Lab notes on a 65-residue minibinder for a bacterial SnoaL-like domain

The chemical problem here is a mixed surface. The chosen site on this SnoaL-like domain-containing protein from bacteria puts greasy and aromatic side chains next to acidic ones, with small polar residues and exposed backbone in the loops between. A binder has to cover the greasy parts without burying polar groups that are left with no partner. All the structures and binding outcomes below were computed, and none was measured in a laboratory.

Target sequence: MQVPVPGYPSNTGVMMSNPTSAADLLKRSLDTFLAKDMRGWADLCAEDVVAEFPFAPEGSPSRFEGREALYEYLRGYPDLIDVKEIPTLKIYPTDDENTAIAEWSVTGSVLTNGNPYNMRYATFVTFRDGQIINYREYWNPQVFLNALSGQSF
Starting binder sequence: SESEEERYERAKEEIKRLIKRYERSDGNPEELEEIRRELEELAGEDGSFRFILQFLLFLIRQRAQ

On the target, the helical part of the site includes Glu72, Tyr73, Arg75, Gly76, Asp79, Leu80, Phe144, Leu145, Leu148 and Ser149. Its loops add Pro57, Glu58, Gly59, Ser60, Pro61, Thr112, Asn113 and Trp139. The binder is a small helical protein, and the changes below fall in its first helix, its third helix and the loop leading into the third. The modelling gave no dependable placement for the starting design, so it offered no contacts to reason from.

The first variant carried K12H and K16G in the binder's first helix and F49L in the loop before its third. It was expected to be a weaker binder than the starting design, which stayed the best design so far. Neither version had a reliable pose, so contacts cannot explain the result. In general terms, glycine tends to loosen a helix, which may have counted against K16G, but the three changes were not separated.

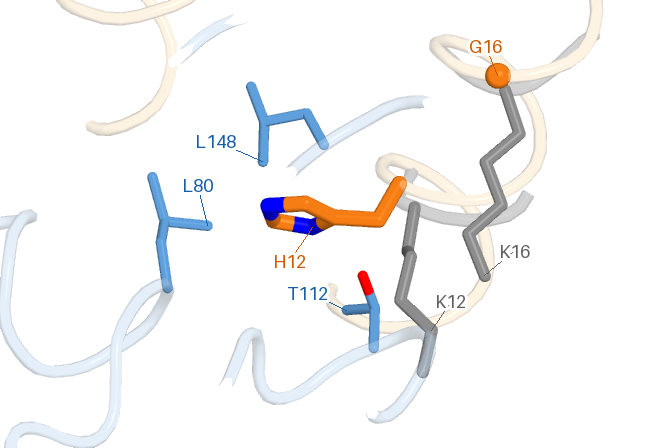
K12H and K16G near the target's Leu80, Thr112 and Leu148, with the old side chains (gray) laid onto the new pose, the new ones orange and the target's residues blue. These views use one predicted model apiece and draw its polar contacts as dashes; the text counts only contacts that most of the models share.

The next variant made a single change at the same helix position, K16I. It was predicted to improve binding and became the best design so far. The lysine had no dependable contact to lose, whereas the new isoleucine lightly met the target's Asp79, Leu80 and Thr112. A plausible reason is that a greasy side chain suits the neighborhood of Leu80 better than a charged one.

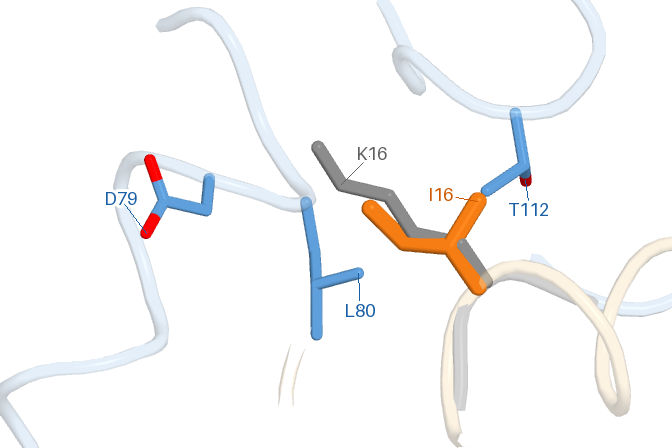
K16I beside the target's Asp79, Leu80 and Thr112.

With Ile16 kept, a variant combined Y22L in the first helix, F49T in the loop and F55Y in the third helix. Predicted affinity fell sharply, and the changes were dropped. Before them, Tyr22 rested on the target's Ser149, Phe49 on Gly76 and Leu80, and Phe55 among Pro57, Trp139, Pro141, Phe144 and Leu145. Afterward no trustworthy pose remained. Threonine offers much less greasy surface than phenylalanine, so F49T may have contributed, though the shares of the three cannot be told apart.

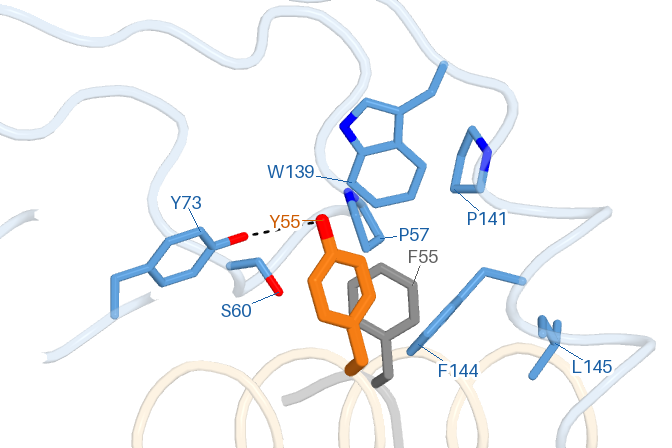
F55Y among the target's Pro57, Ser60, Tyr73, Trp139, Pro141, Phe144 and Leu145.

Three neighbors near the end of the first helix changed together next: Y22N, E23Q and R24N. This variant was expected to be a stronger binder, and all three changes were carried forward. Asn22 touched Leu148 and Ser149 only lightly, and residue 24 had no lasting contact before or after. The larger difference was at residue 23. Glu23 had one hydrogen bond, to the target's Asn113; Gln23 bonded to Thr112 and to the backbone of Ala147 and Leu148, and also lay against Asn113, Leu148, Ser149 and Gly150. A neutral amide probably suits this polar stretch better than a negative charge. Some contacts made by Ser48, Arg50 and Phe51 were lost, so the gain was not free, and it belongs to the set.

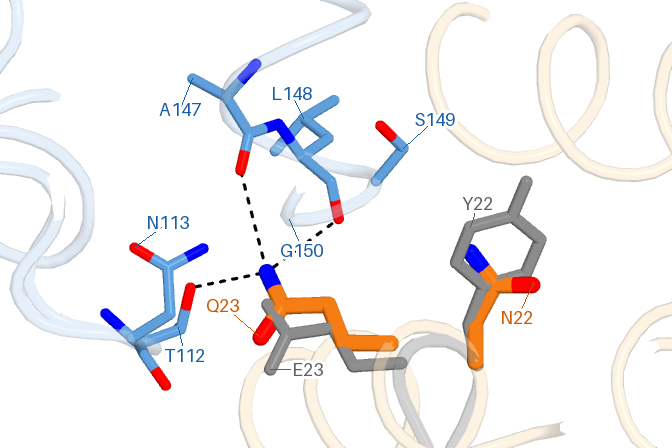
E23Q and Y22N near the target's Thr112, Asn113, Ala147, Leu148, Ser149 and Gly150.

The third helix was changed at three places in the next variant: F51L, F58Y and L59Y. It was predicted to impair binding, and the best design so far stood. Leu51 still met Tyr73 and reached Trp139 and Phe144, but gave up Pro61 and Phe64. Tyr58 kept Pro57 and Leu145 and added Glu58. Tyr59 exchanged Leu148 for Leu145 and gained a hydrogen bond to Gln151. The contact lists therefore do not show an obvious loss. One possibility is that leucine, smaller and not aromatic, fills the space at position 51 less well.

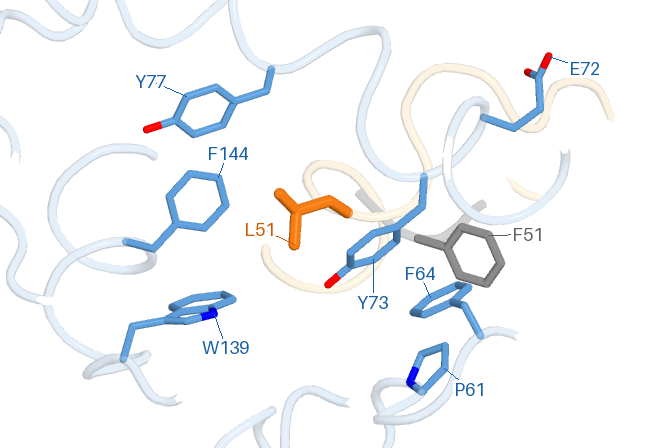
F51L near the target's Pro61, Phe64, Glu72, Tyr73, Tyr77, Trp139 and Phe144.

I19V, alone in the first helix, removed a single carbon from a side chain facing the target. The change was expected to hurt, and Ile19 was retained. Both residues touched Thr112. Elsewhere, the model lost a salt bridge from Glu5 to Arg75, the contact of Lys20 with Thr112, and the hydrogen bond from Gln23 to Thr112, while Phe51 gained Phe144. The shorter side chain may fill the site a little less completely, but the direct contacts do not prove it.

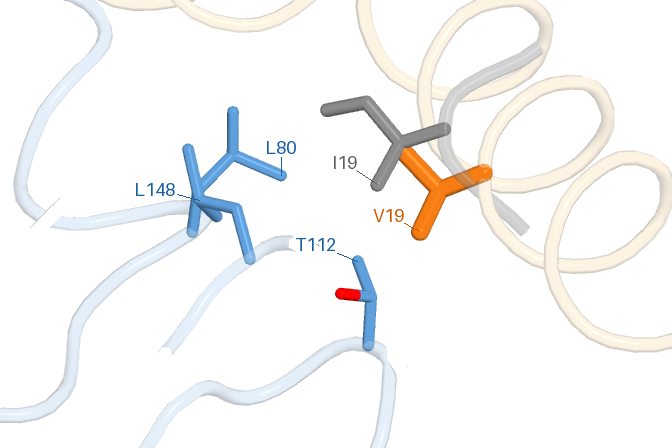
I19V beside the target's Leu80, Thr112 and Leu148.

Another variant joined Y8F and Q23L in the first helix with I52V in the third. It was predicted to diminish binding severely, and none of the three was kept. Tyr8 had lain against Arg75 and hydrogen-bonded to the backbone of Gly76; Gln23 had its network around Thr112 and the backbone of Ala147 and Leu148; Ile52 had covered Gly76 and Leu80. The dependable pose disappeared. Both Y8F and Q23L remove polar groups that had been hydrogen-bonding, which is a likely part of the trouble, although I52V was present too.

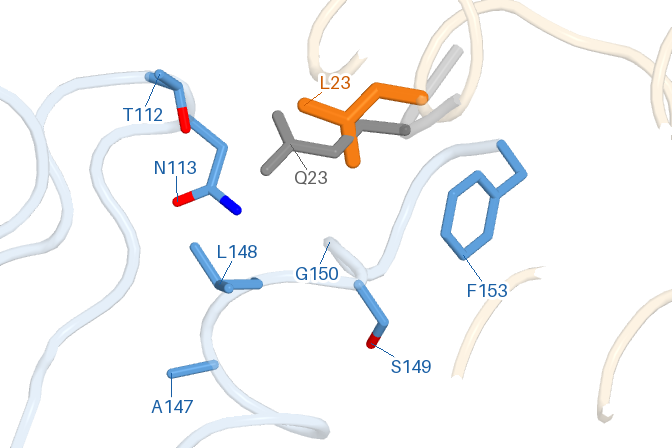
Q23L near the target's Thr112, Asn113, Ala147, Leu148, Ser149, Gly150 and Phe153.

Y8A in the first helix, S48K in the loop and F51K in the third helix were then tested together. The variant was expected to be a far weaker binder, so the best design so far was unchanged. Tyr8 had its contacts with Arg75 and Gly76, Ser48 only brushed Glu72, and Phe51 sat against Pro61, Phe64 and Tyr73. Again no reliable placement survived. Putting a charged lysine where Phe51 had met greasy and aromatic residues is a reasonable suspect, but not an isolated one.

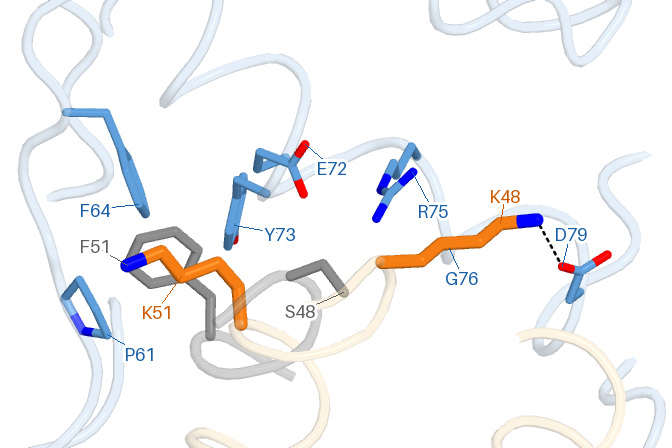
F51K and S48K near the target's Pro61, Phe64, Glu72, Tyr73, Arg75, Gly76 and Asp79.

I19V returned in the next variant, now with Q54S and F58I in the third helix. Predicted affinity stayed about the same, and the changes were not carried forward. Val19 moved from Thr112 to Phe153. Ser54 kept Ser60, now with a hydrogen bond, but left Pro61. Ile58 held the same two neighbors as phenylalanine, Pro57 and Leu145, which suggests that this spot does not require an aromatic ring. Gln23 lost two of its hydrogen bonds, while Tyr8 and Asn22 gained contacts, a mixture in keeping with no net change.

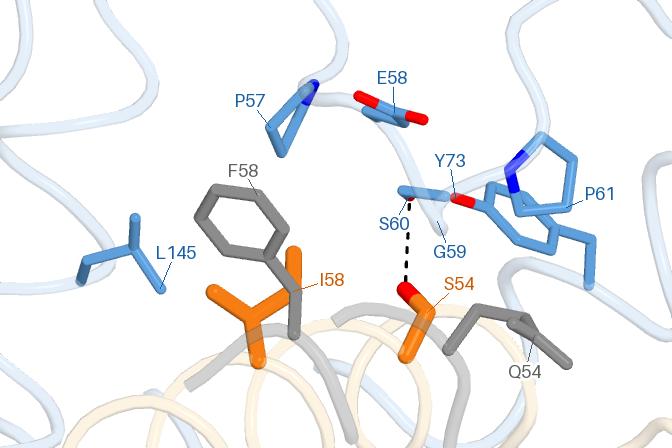
Q54S and F58I near the target's Pro57, Glu58, Gly59, Ser60, Pro61, Tyr73 and Leu145.

Still on the third helix, a variant brought in Q54D, F55M and F58T. It was predicted to boost binding, and all three entered the best design so far. Asp54 gave up Ser60 and Pro61 for a hydrogen bond to Tyr73. Met55 kept Pro57, Phe144 and Leu145 but lost Ser60 and Trp139, and Thr58 kept both Pro57 and Leu145. Nearby, Phe51 regained Phe144, and the side chain of Arg61 bonded to the backbone of Glu58. The new polar link to Tyr73 may have helped, but the three changes share the credit.

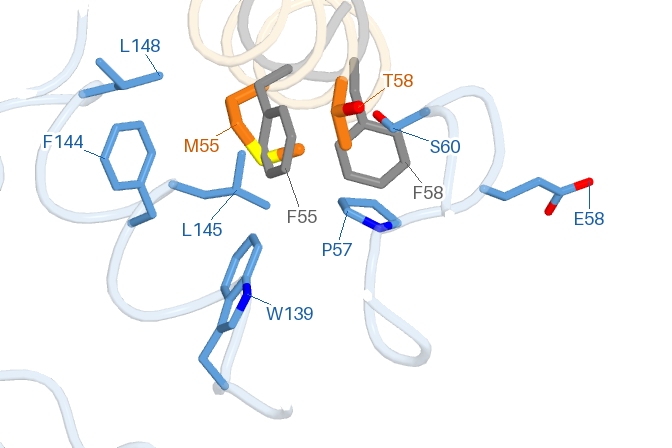
F55M and F58T near the target's Pro57, Glu58, Ser60, Trp139, Phe144, Leu145 and Leu148.

Two of those positions then went back to their earlier residues, D54Q and M55F, alongside G47A in the loop. This variant was predicted to impair binding, and Gly47, Asp54 and Met55 stayed. Gln54 lay on Gly59 and Ser60 without the bond to Tyr73. Phe55 actually gained Trp139 and Pro141, so more aromatic contact did not bring a better prediction. Losing the Asp54 hydrogen bond is one plausible cost; Ile19 and Phe49 also each lost a contact.

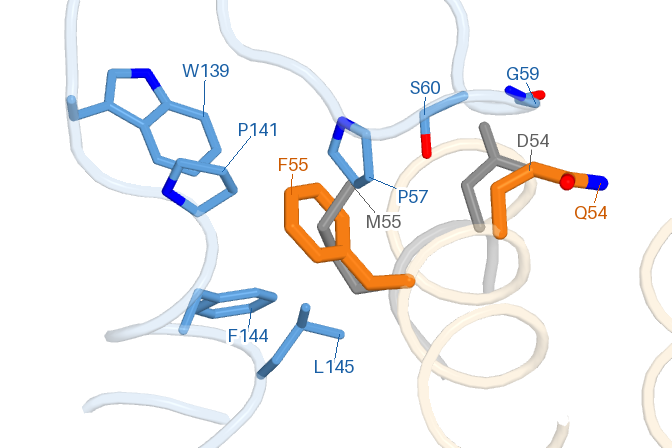
M55F and D54Q near the target's Pro57, Gly59, Ser60, Trp139, Pro141, Phe144 and Leu145.

E4S and K20R in the first helix were paired with L59K in the third. Together they were expected to hurt, and the best design so far was kept. Residue 4 had no lasting contact in either form. Arg20 stayed on Thr112 and added a hydrogen bond to its backbone. Lys59 held Ser149 and met Leu145, but lost Leu148, and the bonds from Asp54 to Tyr73 and from Arg61 to Glu58 vanished. A charged side chain is probably a poor replacement for leucine beside these greasy residues.

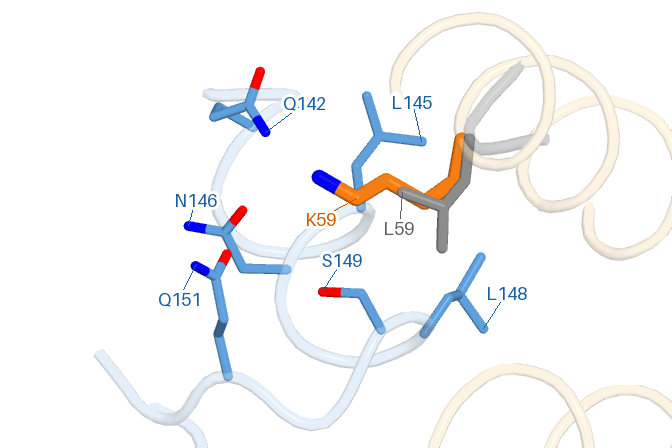
L59K near the target's Gln142, Leu145, Asn146, Leu148, Ser149 and Gln151.

R50S, at the start of the third helix, was tried alone. It was predicted to improve binding, and Ser50 joined the best design so far. Both arginine and serine touched Tyr73, so the large charged side chain was not needed for that contact. Phe49 gained Leu80 and Phe51 gained Tyr77, although the salt bridge from Lys12 to Asp79 was lost. The smaller residue may simply leave its greasy neighbors more room.

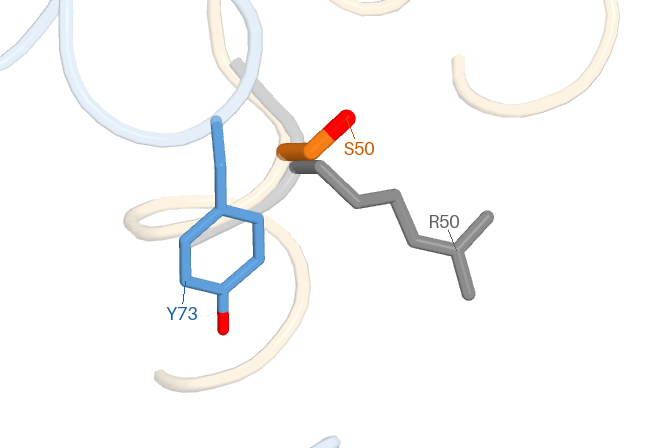
R50S beside the target's Tyr73.

The next variant placed S48Y in the loop and M55W and R61N in the third helix. Predicted affinity dropped steeply, and the changes were discarded. Ser48 had used its own backbone to hydrogen-bond with Glu72 and with the backbone of Gly76; Tyr48 kept only slight contact with Glu72 and Arg75. Trp55 retained every neighbor of Met55 and added Pro141, while Asn61 lost the bond to the backbone of Glu58. The bulk of Tyr48 may have disturbed the loop, but R61N also removed a contact.

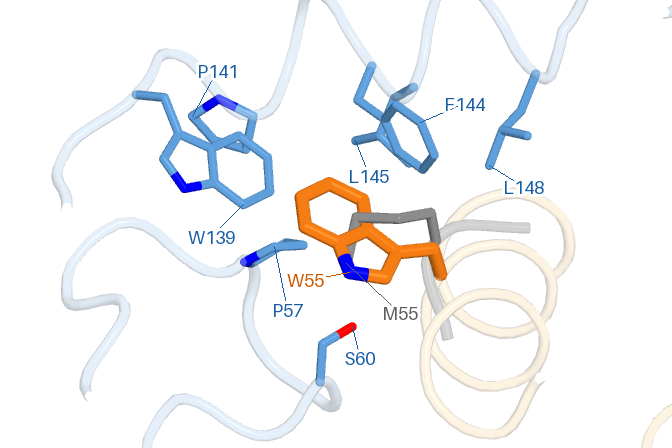
M55W near the target's Pro57, Ser60, Trp139, Pro141, Phe144, Leu145 and Leu148.

I19N in the first helix was combined with I52L and D54Q in the third. The variant was expected to be a much weaker binder, leaving the best design so far in place. Ile19 had covered Leu80, Thr112 and Leu148; Asn19 kept only Thr112, through a hydrogen bond. Leu52 swapped Phe144 for Gly76, and Gln54 lost Tyr73 while staying by Ser60 and Pro61. New salt bridges from Glu5 to Arg75 and Lys12 to Asp79 did not rescue the prediction. A polar asparagine is likely a poor match for the two leucines.

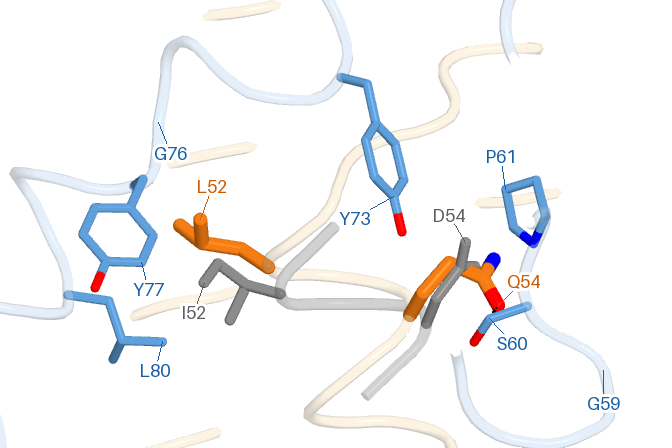
D54Q and I52L near the target's Gly59, Ser60, Pro61, Tyr73, Gly76, Tyr77 and Leu80.

A further variant held N22F in the first helix with D54K and M55Q in the third. It was predicted to diminish binding greatly, and all three were rejected. Phe22 only grazed Ser149. Lys54 touched Gly59 but lost both Ser60 and the bond to Tyr73. Gln55 gained a hydrogen bond to Ser60 yet gave up Pro57 and Trp139. The binder also moved on the target, and Ile16 and Ile19 each lost a contact. Replacing greasy Met55 with a polar residue may have weakened the hold on this patch.

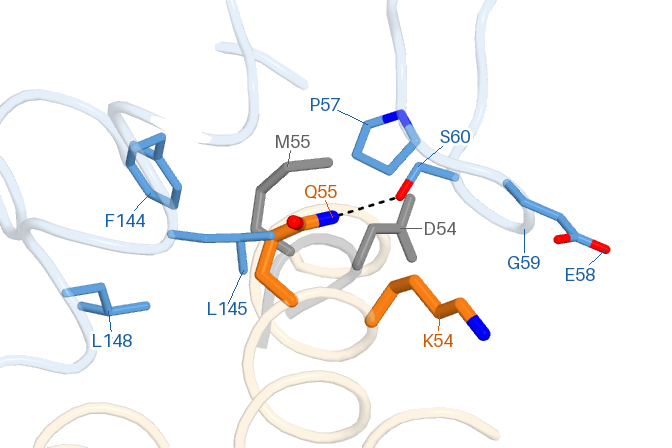
M55Q and D54K near the target's Pro57, Glu58, Gly59, Ser60, Phe144, Leu145 and Leu148.

The best design overall is therefore the one reached with R50S. It carries K16I, Y22N, E23Q, R24N, R50S, Q54D, F55M and F58T, has a confident modelled interface, and is expected to be a far stronger binder than the starting design.

Final binder sequence: SESEEERYERAKEEIIRLIKRNQNSDGNPEELEEIRRELEELAGEDGSFSFILDMLLTLIRQRAQ

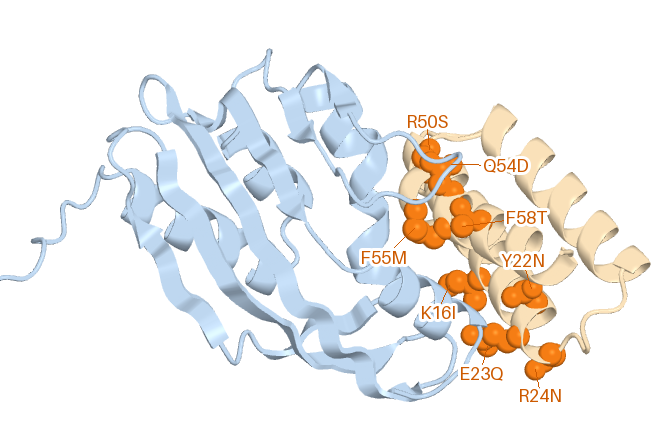
The whole final complex, with the target pale blue, the binder pale orange and the side chains that differ from the start shown as orange spheres.

What the predictions favor is a greasy core with well-placed polar contacts around it. In the first helix, Ile16 and Ile19 serve Leu80, Thr112 and Leu148. The gain from isoleucine at 16 was seen in isolation; valine at 19 was worse alone but neutral in company. In the loop and third helix, Phe49, Phe51, Ile52, Met55 and Leu59 cover the greasy and aromatic surface. Polar or charged replacements among them appeared only in losing sets, but so did several greasy ones, so shape seems to matter as well as greasiness.

The polar positions want particular partners. Tyr8 reaches Asp79, Gln23 serves Thr112 and Asn113, and Asp54 bonds to Tyr73; sets that replaced any of these final residues were predicted to be worse. Ser48 works through its backbone, and both larger replacements came in strongly losing sets. Small residues suffice at 50 and 58, with the case for serine at 50 the clearer because it was tested alone. The predictions advise against bulk at 48, charge at 51 or 59, and trading the Asp54 bond for other contacts. They also warn against counting contacts or salt bridges as proof of progress, since several weaker variants gained them.